Engineering a nanobody against a bacterial DUF4177 domain-containing protein

A phenylalanine set in a loop distinguishes this site on a bacterial DUF4177 domain-containing protein. Around it, helices and strands present a mixture of hydrophobic and polar side chains. Every structure and change in binding described here is computed from modelled interfaces, and none is measured.

Target sequence: MDYQTKTVHLSQKFEDIQNNDRELTAVLNAFASKGYRLDKIVPDERFVSDRDAKKVFVMIFKRETEGPA

Starting nanobody: DVQLVESGGGLVQPGGSLRLSCAASESISGILLLAWYRQGPGEQRELVAVIYTFGFALYADSVKGRFTISRDNAKNMVYLLMSNLRPEDTAVYYCNRPYSTPWGQGTQVTVSS

Predicted structure:
Amino acid sequence: MDYQTKTVHLSQKFEDIQNNDRELTAVLNAFASKGYRLDKIVPDERFVSDRDAKKVFVMIFKRETEGPA
Amino acid sequence: DVQLVESGGGLVQPGGSLRLSCAASESISGILLLAWYRQGPGEQRELVAVIYTFGFALYADSVKGRFTISRDNAKNMVYLLMSNLRPEDTAVYYCNRPYSTPWGQGTQVTVSS
């Protein structure tokens, strides 16, 4: 099992929902093209400098590693 | 297809509280975004609140601080806790995935003095 992570900054503003969705979709598709699937999304409290405007999340991706055929 | 059924509406006095429920026919844990909308008399349907499967929630300015959206993925439920209700909150409330059809029957909330 091979894991990779991607940090995203999501707006807390209602008018930015479509922008949040676009960013998430772009990340999901980029990792899917490399064979990864989303495992989970967790908050990242280390980088909360924009608490009022944005929230930080870590997307955790996994990919099965194939053994030799 | 997941079906979403709204309930919990009713008549409430201004300043009162009400909790709406949205029951899903299948697991919602894989649905990234769920939302509550409302449509008042003679108005267009408007987005009220959204919640991501990982708990991140966003609200329309008109309801911030008064409404709380939540989801229970284990029970396949979405909730809208409405507090400090006002007559302008009177509407049919709908639960759906954003930008999705068809709409359910909705649940009527009437705030009347």

Numbering is sequential along each chain and follows no antibody scheme. Mutations always refer to the nanobody, and each design is built on and compared with the current lead, initially the starting sequence. At the outset, CDR2 supplies most of the contacts, framework Leu47 and Ala60 rest on target Phe14, and Tyr99 in CDR3 meets target Gln18.

Design 1. With p.Phe56Leu and p.Thr101Gly, predicted affinity is essentially unchanged. In CDR2, leucine keeps the phenylalanine's contacts with target Leu10, Lys55 and Phe57 but gives up Ser11 and Gln12. Position 101 in CDR3 makes no lasting contact in either form. Nanobody Val50 gains target Phe14, while nanobody Tyr52 loses target Leu24 and a hydrogen bond to Asp21. The starting sequence remains the current lead.

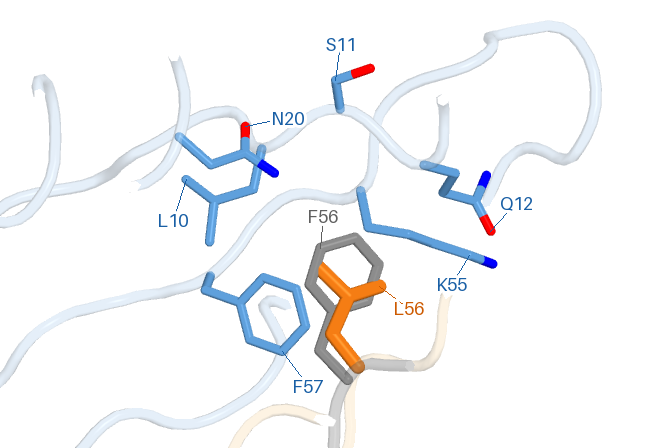
The p.Phe56Leu site, with the old side chain in gray, the new one in orange, and target residues including Leu10, Lys55 and Phe57 in blue. In every panel, a dashed line is a polar contact in that particular model; a bond that most other predictions lack is treated as absent in the text.

Design 2. Combining p.Leu32Ala, p.Leu58Gln and p.Tyr59Met gives a design that outperforms the current lead in silico. In CDR2, Gln58 still lies against target Phe14 and adds a hydrogen bond to the Gln12 backbone, which a leucine side chain cannot make. In CDR1, Ala32 settles against target Leu24, which leucine only grazed. Position 59 stays peripheral. Nanobody Leu33 and Pro98 reach target Asp21, and Pro98 also meets Ile17, although Tyr52 loses its hydrogen bond and Phe56 loses target Leu10 and Ser11. All three mutations are carried forward, their individual shares unresolved.

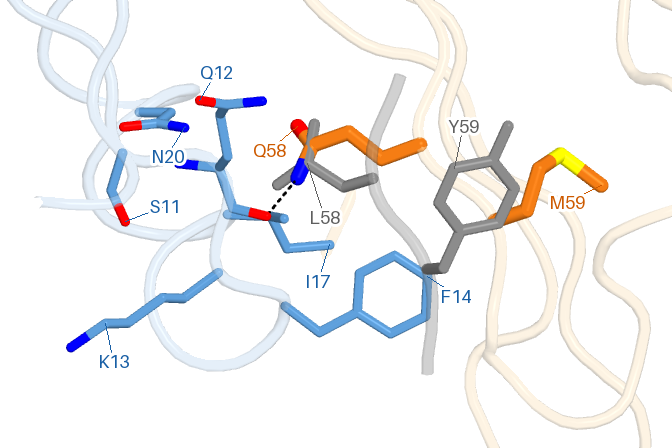
The p.Leu58Gln and p.Tyr59Met sites with target Gln12, Phe14 and Ile17.

Design 3. The CDR2 pair p.Phe54Met and p.Phe56Trp is computed to be favorable. Methionine preserves the packing on target Ile41 and Phe57. Phe56 had been left touching only target Gln12, whereas the larger indole also spans Leu10, Lys55 and Phe57, plausibly covering more nonpolar surface. Nanobody Tyr52 gains target Leu10 and Asn20, and Gln58 gains target Ile17. Both mutations enter the current lead.

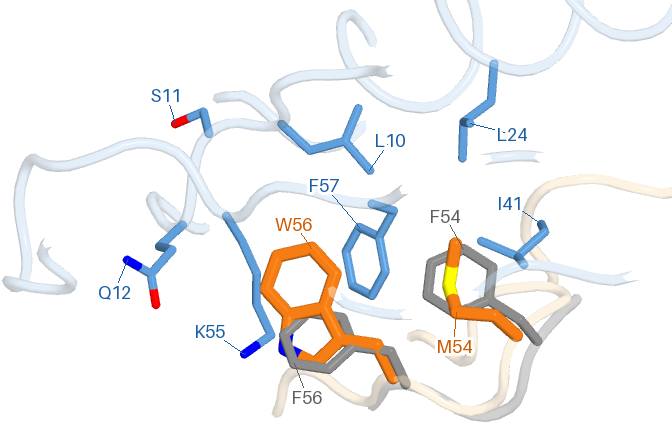
The p.Phe54Met and p.Phe56Trp sites with target Leu10, Ile41, Lys55 and Phe57.

Design 4. The predicted effect of p.Tyr99Arg is neutral. This CDR3 arginine keeps the contact with target Gln18 and forms a salt bridge with Asp21, but it also lies against the positively charged target Arg22. Attraction and repulsion may cancel. The current lead keeps its tyrosine.

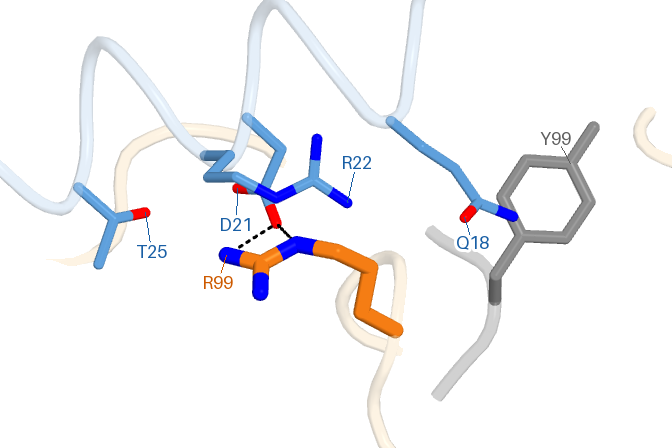
The p.Tyr99Arg site with target Gln18, Asp21 and Arg22.

Design 5. Introducing p.Gly30Ile and p.Leu33Lys into CDR1 makes predicted affinity decrease sharply. Gly30 had only brushed target Leu28, while Leu33 rested on target Asp21. A lysine might seem a natural partner for that aspartate, yet the model finds no reliable binding arrangement. Either the new charge or the loss of a flexible glycine could be responsible, and both mutations are dropped.

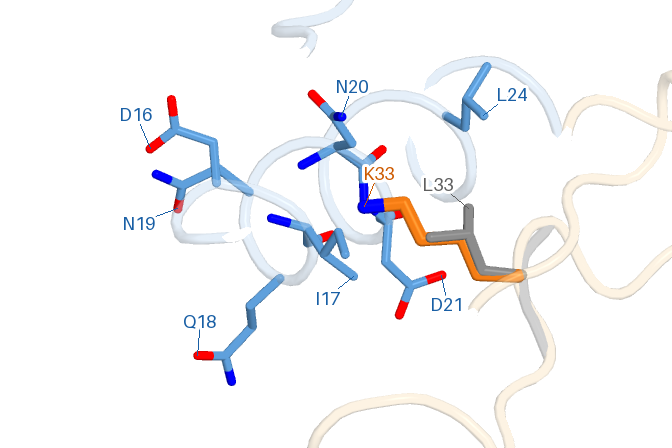
The p.Leu33Lys variant laid onto the earlier design's pose, near target Asn20, Asp21 and Leu24.

Design 6. A design carrying p.Val50Tyr and p.Tyr99Gln scores far below the current lead. In CDR2, Tyr50 adds target Phe14 to the valine's contact with Ile17, but nanobody Gln58 loses its own contact with Ile17. Gln99 only skims target Gln18. Since arginine was tolerated at position 99, crowding by the ring at 50 is a reasonable suspicion, though unproven. Neither mutation is kept.

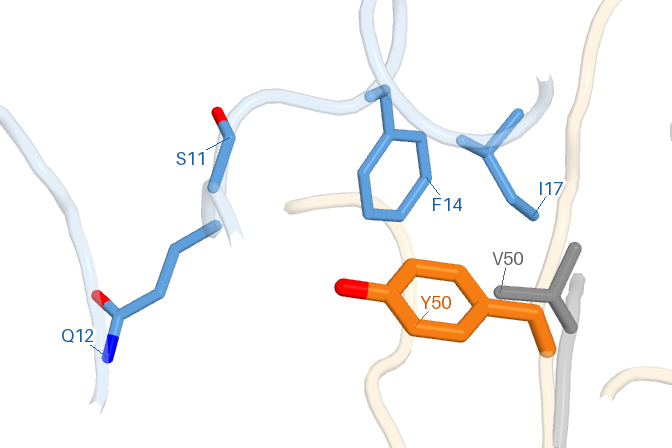
The p.Val50Tyr site with target Phe14 and Ile17.

Design 7. With p.Tyr99His alone, the design scores level with the current lead. The smaller ring lies against target Gln18 just as tyrosine does, suggesting that this contact makes few demands on the side chain. Tyr99 stays.

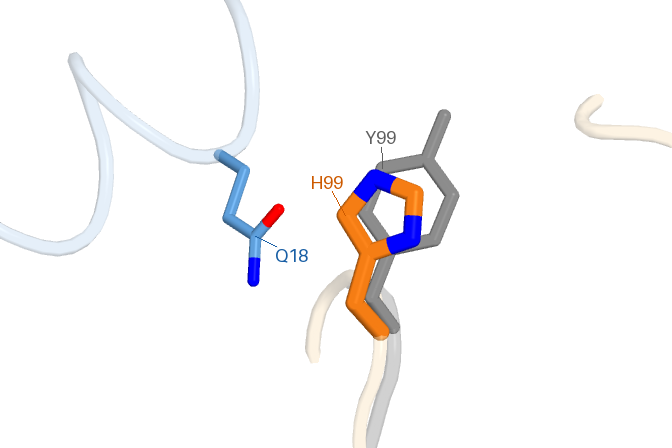
The p.Tyr99His site with target Gln18.

Design 8. Together, p.Leu33Ala, p.Met54Trp and p.Gln58Leu are computed to be strongly unfavorable. Ala33 stays on target Asp21 and gains a hydrogen bond to it through its backbone, and nanobody Tyr99 also reaches Asp21. Trp54 adds target Leu10 and Leu24 to the methionine's partners, while nanobody Tyr52 loses Leu10. Leu58 packs against the target loop but forfeits the hydrogen bond to Gln12. These contacts do not readily explain so large a decline, and all three mutations are discarded.

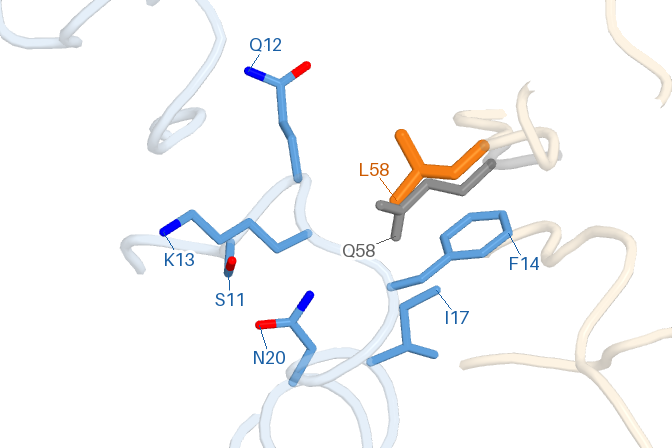
The p.Gln58Leu site with target Gln12, Phe14 and Ile17.

Design 9. For p.Tyr52Asn, p.Met54Arg and p.Pro98Val, the predicted effect is severely negative. No dependable complex emerges, so only the former contacts offer clues. Tyr52 covered target Leu10, Asn20 and Leu24 and hydrogen-bonded to Asn20. Met54 lay on target Ile41 and Phe57, an awkward setting for a charge, and Pro98 met target Ile17 and Asp21. Any of the three could matter, and the current lead stands.

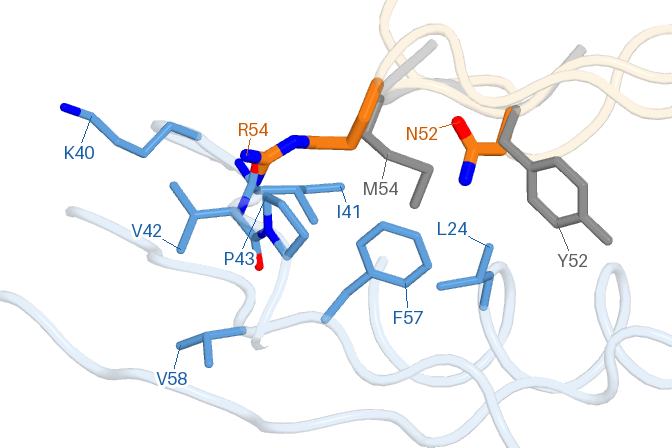
The p.Tyr52Asn and p.Met54Arg variant laid onto the earlier design's pose, near target Leu24, Ile41 and Phe57.

Design 10. The single mutation p.Leu33Tyr underperforms by a wide margin in silico. The model can no longer place the nanobody with confidence. Leucine fitted against target Asp21, and a long, rigid aromatic side chain may not be accommodated there. Leu33 is retained.

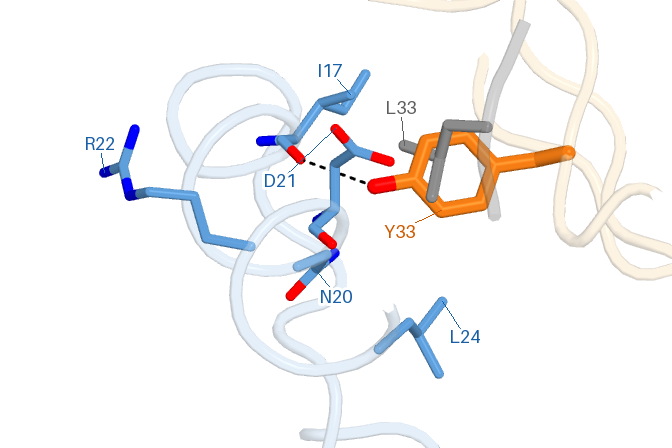
The p.Leu33Tyr site with target Ile17, Asn20, Asp21 and Leu24.

Design 11. When p.Ala32Asp, p.Trp56Ser and p.Met59Trp are combined, predicted affinity decreases steeply. The binding geometry becomes uncertain. Aspartate puts a charge where alanine met target Leu24, serine removes the indole that spanned the target strands, and tryptophan adds bulk where methionine hardly reached target Phe14. The first two are chemically plausible causes, but neither is isolated. None is adopted.

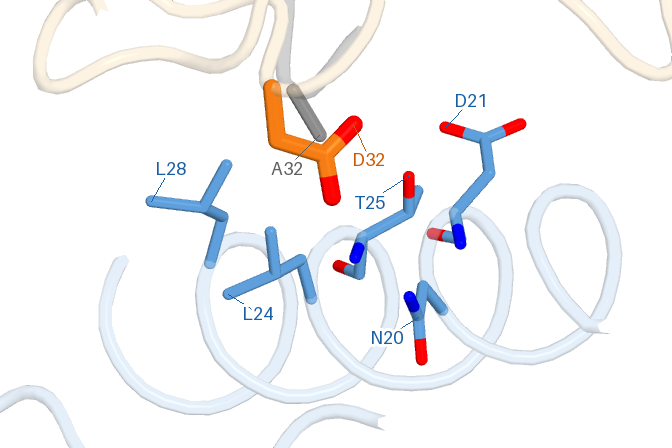
The p.Ala32Asp variant laid onto the earlier design's pose, near target Asp21, Leu24 and Leu28.

Design 12. The pair p.Tyr52Glu and p.Gln58Arg scores far below the current lead. No convincing complex is modelled. Both mutations put charges into partly hydrophobic surroundings: target Leu10 and Leu24 for position 52, and target Phe14 and Ile17 for position 58. Removing water from those charges would probably be costly. The current lead is unchanged.

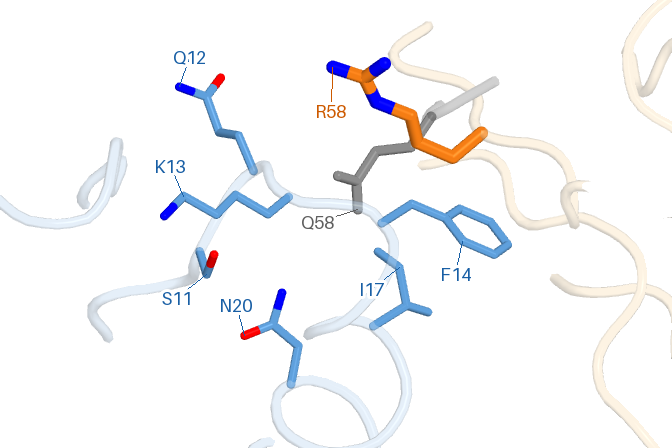
The p.Gln58Arg site with target Gln12, Phe14 and Ile17.

Design 13. With p.Met54Phe and p.Trp56Leu, the predicted effect is negative. Phe54 keeps target Ile41 but loses Phe57, and Leu56 only grazes target Gln12 and Phe57. Nanobody Tyr52 and Gln58 lose target Leu10 and Ile17, respectively. Leucine was tolerated in design 1, but there it replaced phenylalanine and stayed on the strands. Here the pair appears to cover less than Met54 and Trp56, which are retained.

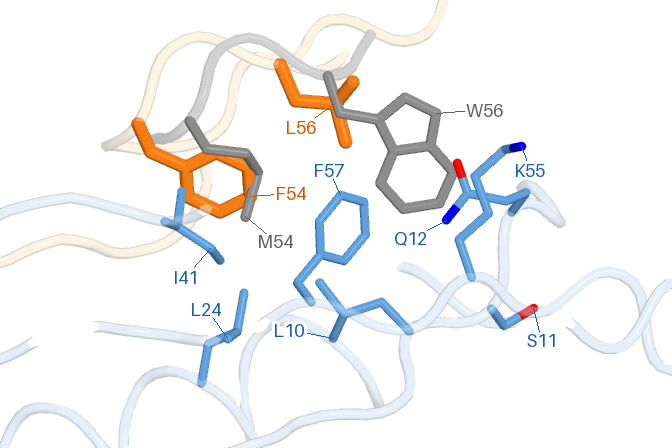
The p.Met54Phe and p.Trp56Leu sites with target Leu10, Gln12, Ile41 and Phe57.

Design 14. On its own, the reversion p.Gln58Leu underperforms in silico. Leucine touches target Gln12 and Phe14 but loses Ile17 and the hydrogen bond to the Gln12 backbone. This suggests that the glutamine contributed to the gain in design 2, and its removal to the decline in design 8. Gln58 stays.

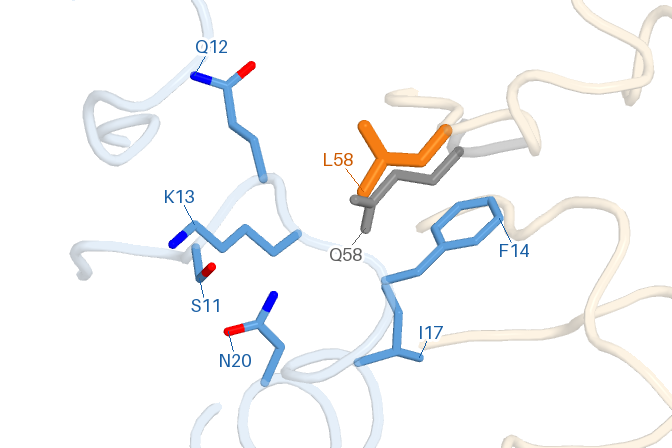
The p.Gln58Leu site with target Gln12, Phe14 and Ile17.

Design 15. With p.Thr53Leu, predicted affinity increases. Threonine at this CDR2 position scarcely reached target Ile41, whereas leucine packs against both Ile41 on a strand and Leu28 on a helix. The longer, nonpolar side chain probably buries hydrophobic surface that was previously unused. This design becomes the current lead.

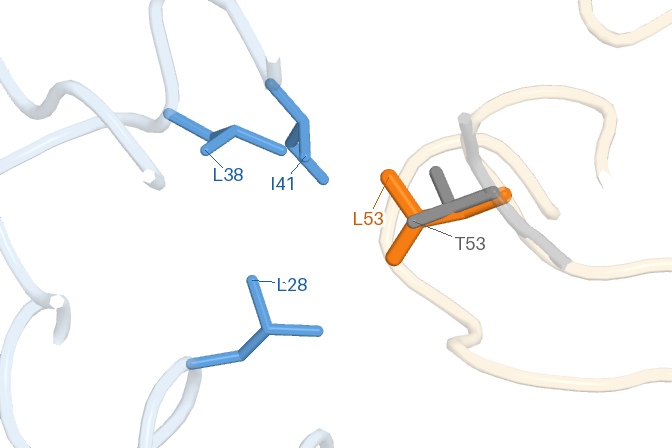
The p.Thr53Leu site with target Leu28, Leu38 and Ile41.

Design 16. Tested alone, p.Tyr52Asn is computed to be highly unfavorable. The model settles on no trustworthy complex. Asparagine can form hydrogen bonds, but is probably too short and polar to replace a ring that covers target Leu10 and Leu24 while bonding to Asn20. This loss could by itself account for design 9. Tyr52 is retained.

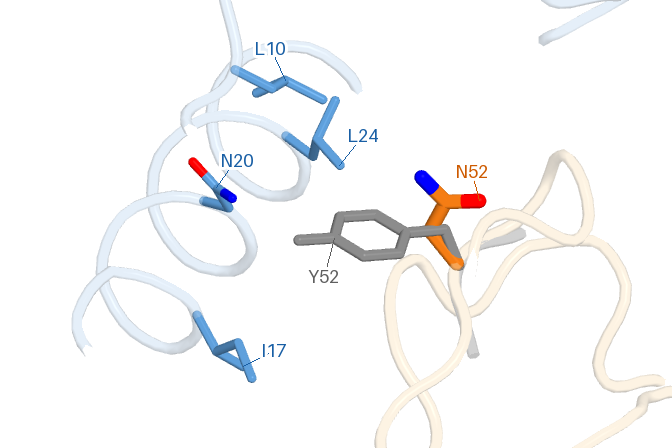
The p.Tyr52Asn site with target Leu10, Asn20 and Leu24.

Design 15 is the best overall, scoring far above the starting nanobody with a confidently predicted interface. It carries p.Leu32Ala, p.Thr53Leu, p.Phe54Met, p.Phe56Trp, p.Leu58Gln and p.Tyr59Met.

Final nanobody: DVQLVESGGGLVQPGGSLRLSCAASESISGIALLAWYRQGPGEQRELVAVIYLMGWAQMADSVKGRFTISRDNAKNMVYLLMSNLRPEDTAVYYCNRPYSTPWGQGTQVTVSS

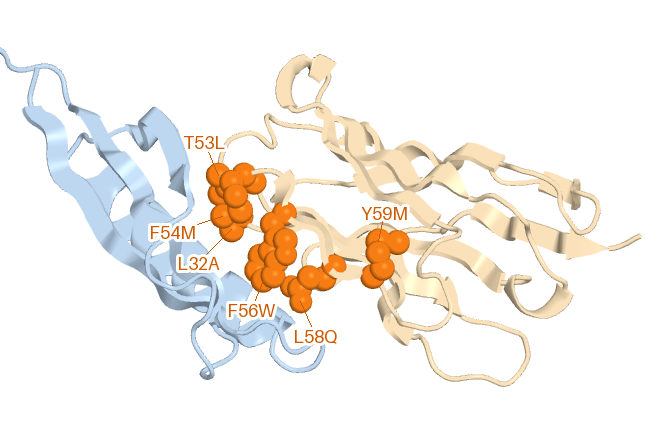
The whole final complex, with the target in pale blue, the nanobody in pale orange, and side chains that differ from the start as orange spheres.

Against this target, the predictions favor an interface carried by CDR2. Single mutations support tyrosine at 52 across target Leu10, Asn20 and Leu24, leucine at 53 against target Leu28 and Ile41, and glutamine at 58 bonding to the target Gln12 backbone beside Phe14. Methionine at 54 and tryptophan at 56 are favored as a pair over the hydrophobic strand surface. In CDR1, the preferred designs keep leucine at 33 and a small residue at 32, while position 99 accepts tyrosine, histidine or arginine.

The predictions argue against shrinking Tyr52 to asparagine, placing tyrosine at 33, or exchanging Gln58 for leucine. Charges at 32, 33, 52, 54 and 58 and added bulk at 50 also warrant caution, although they appear only in combined mutations.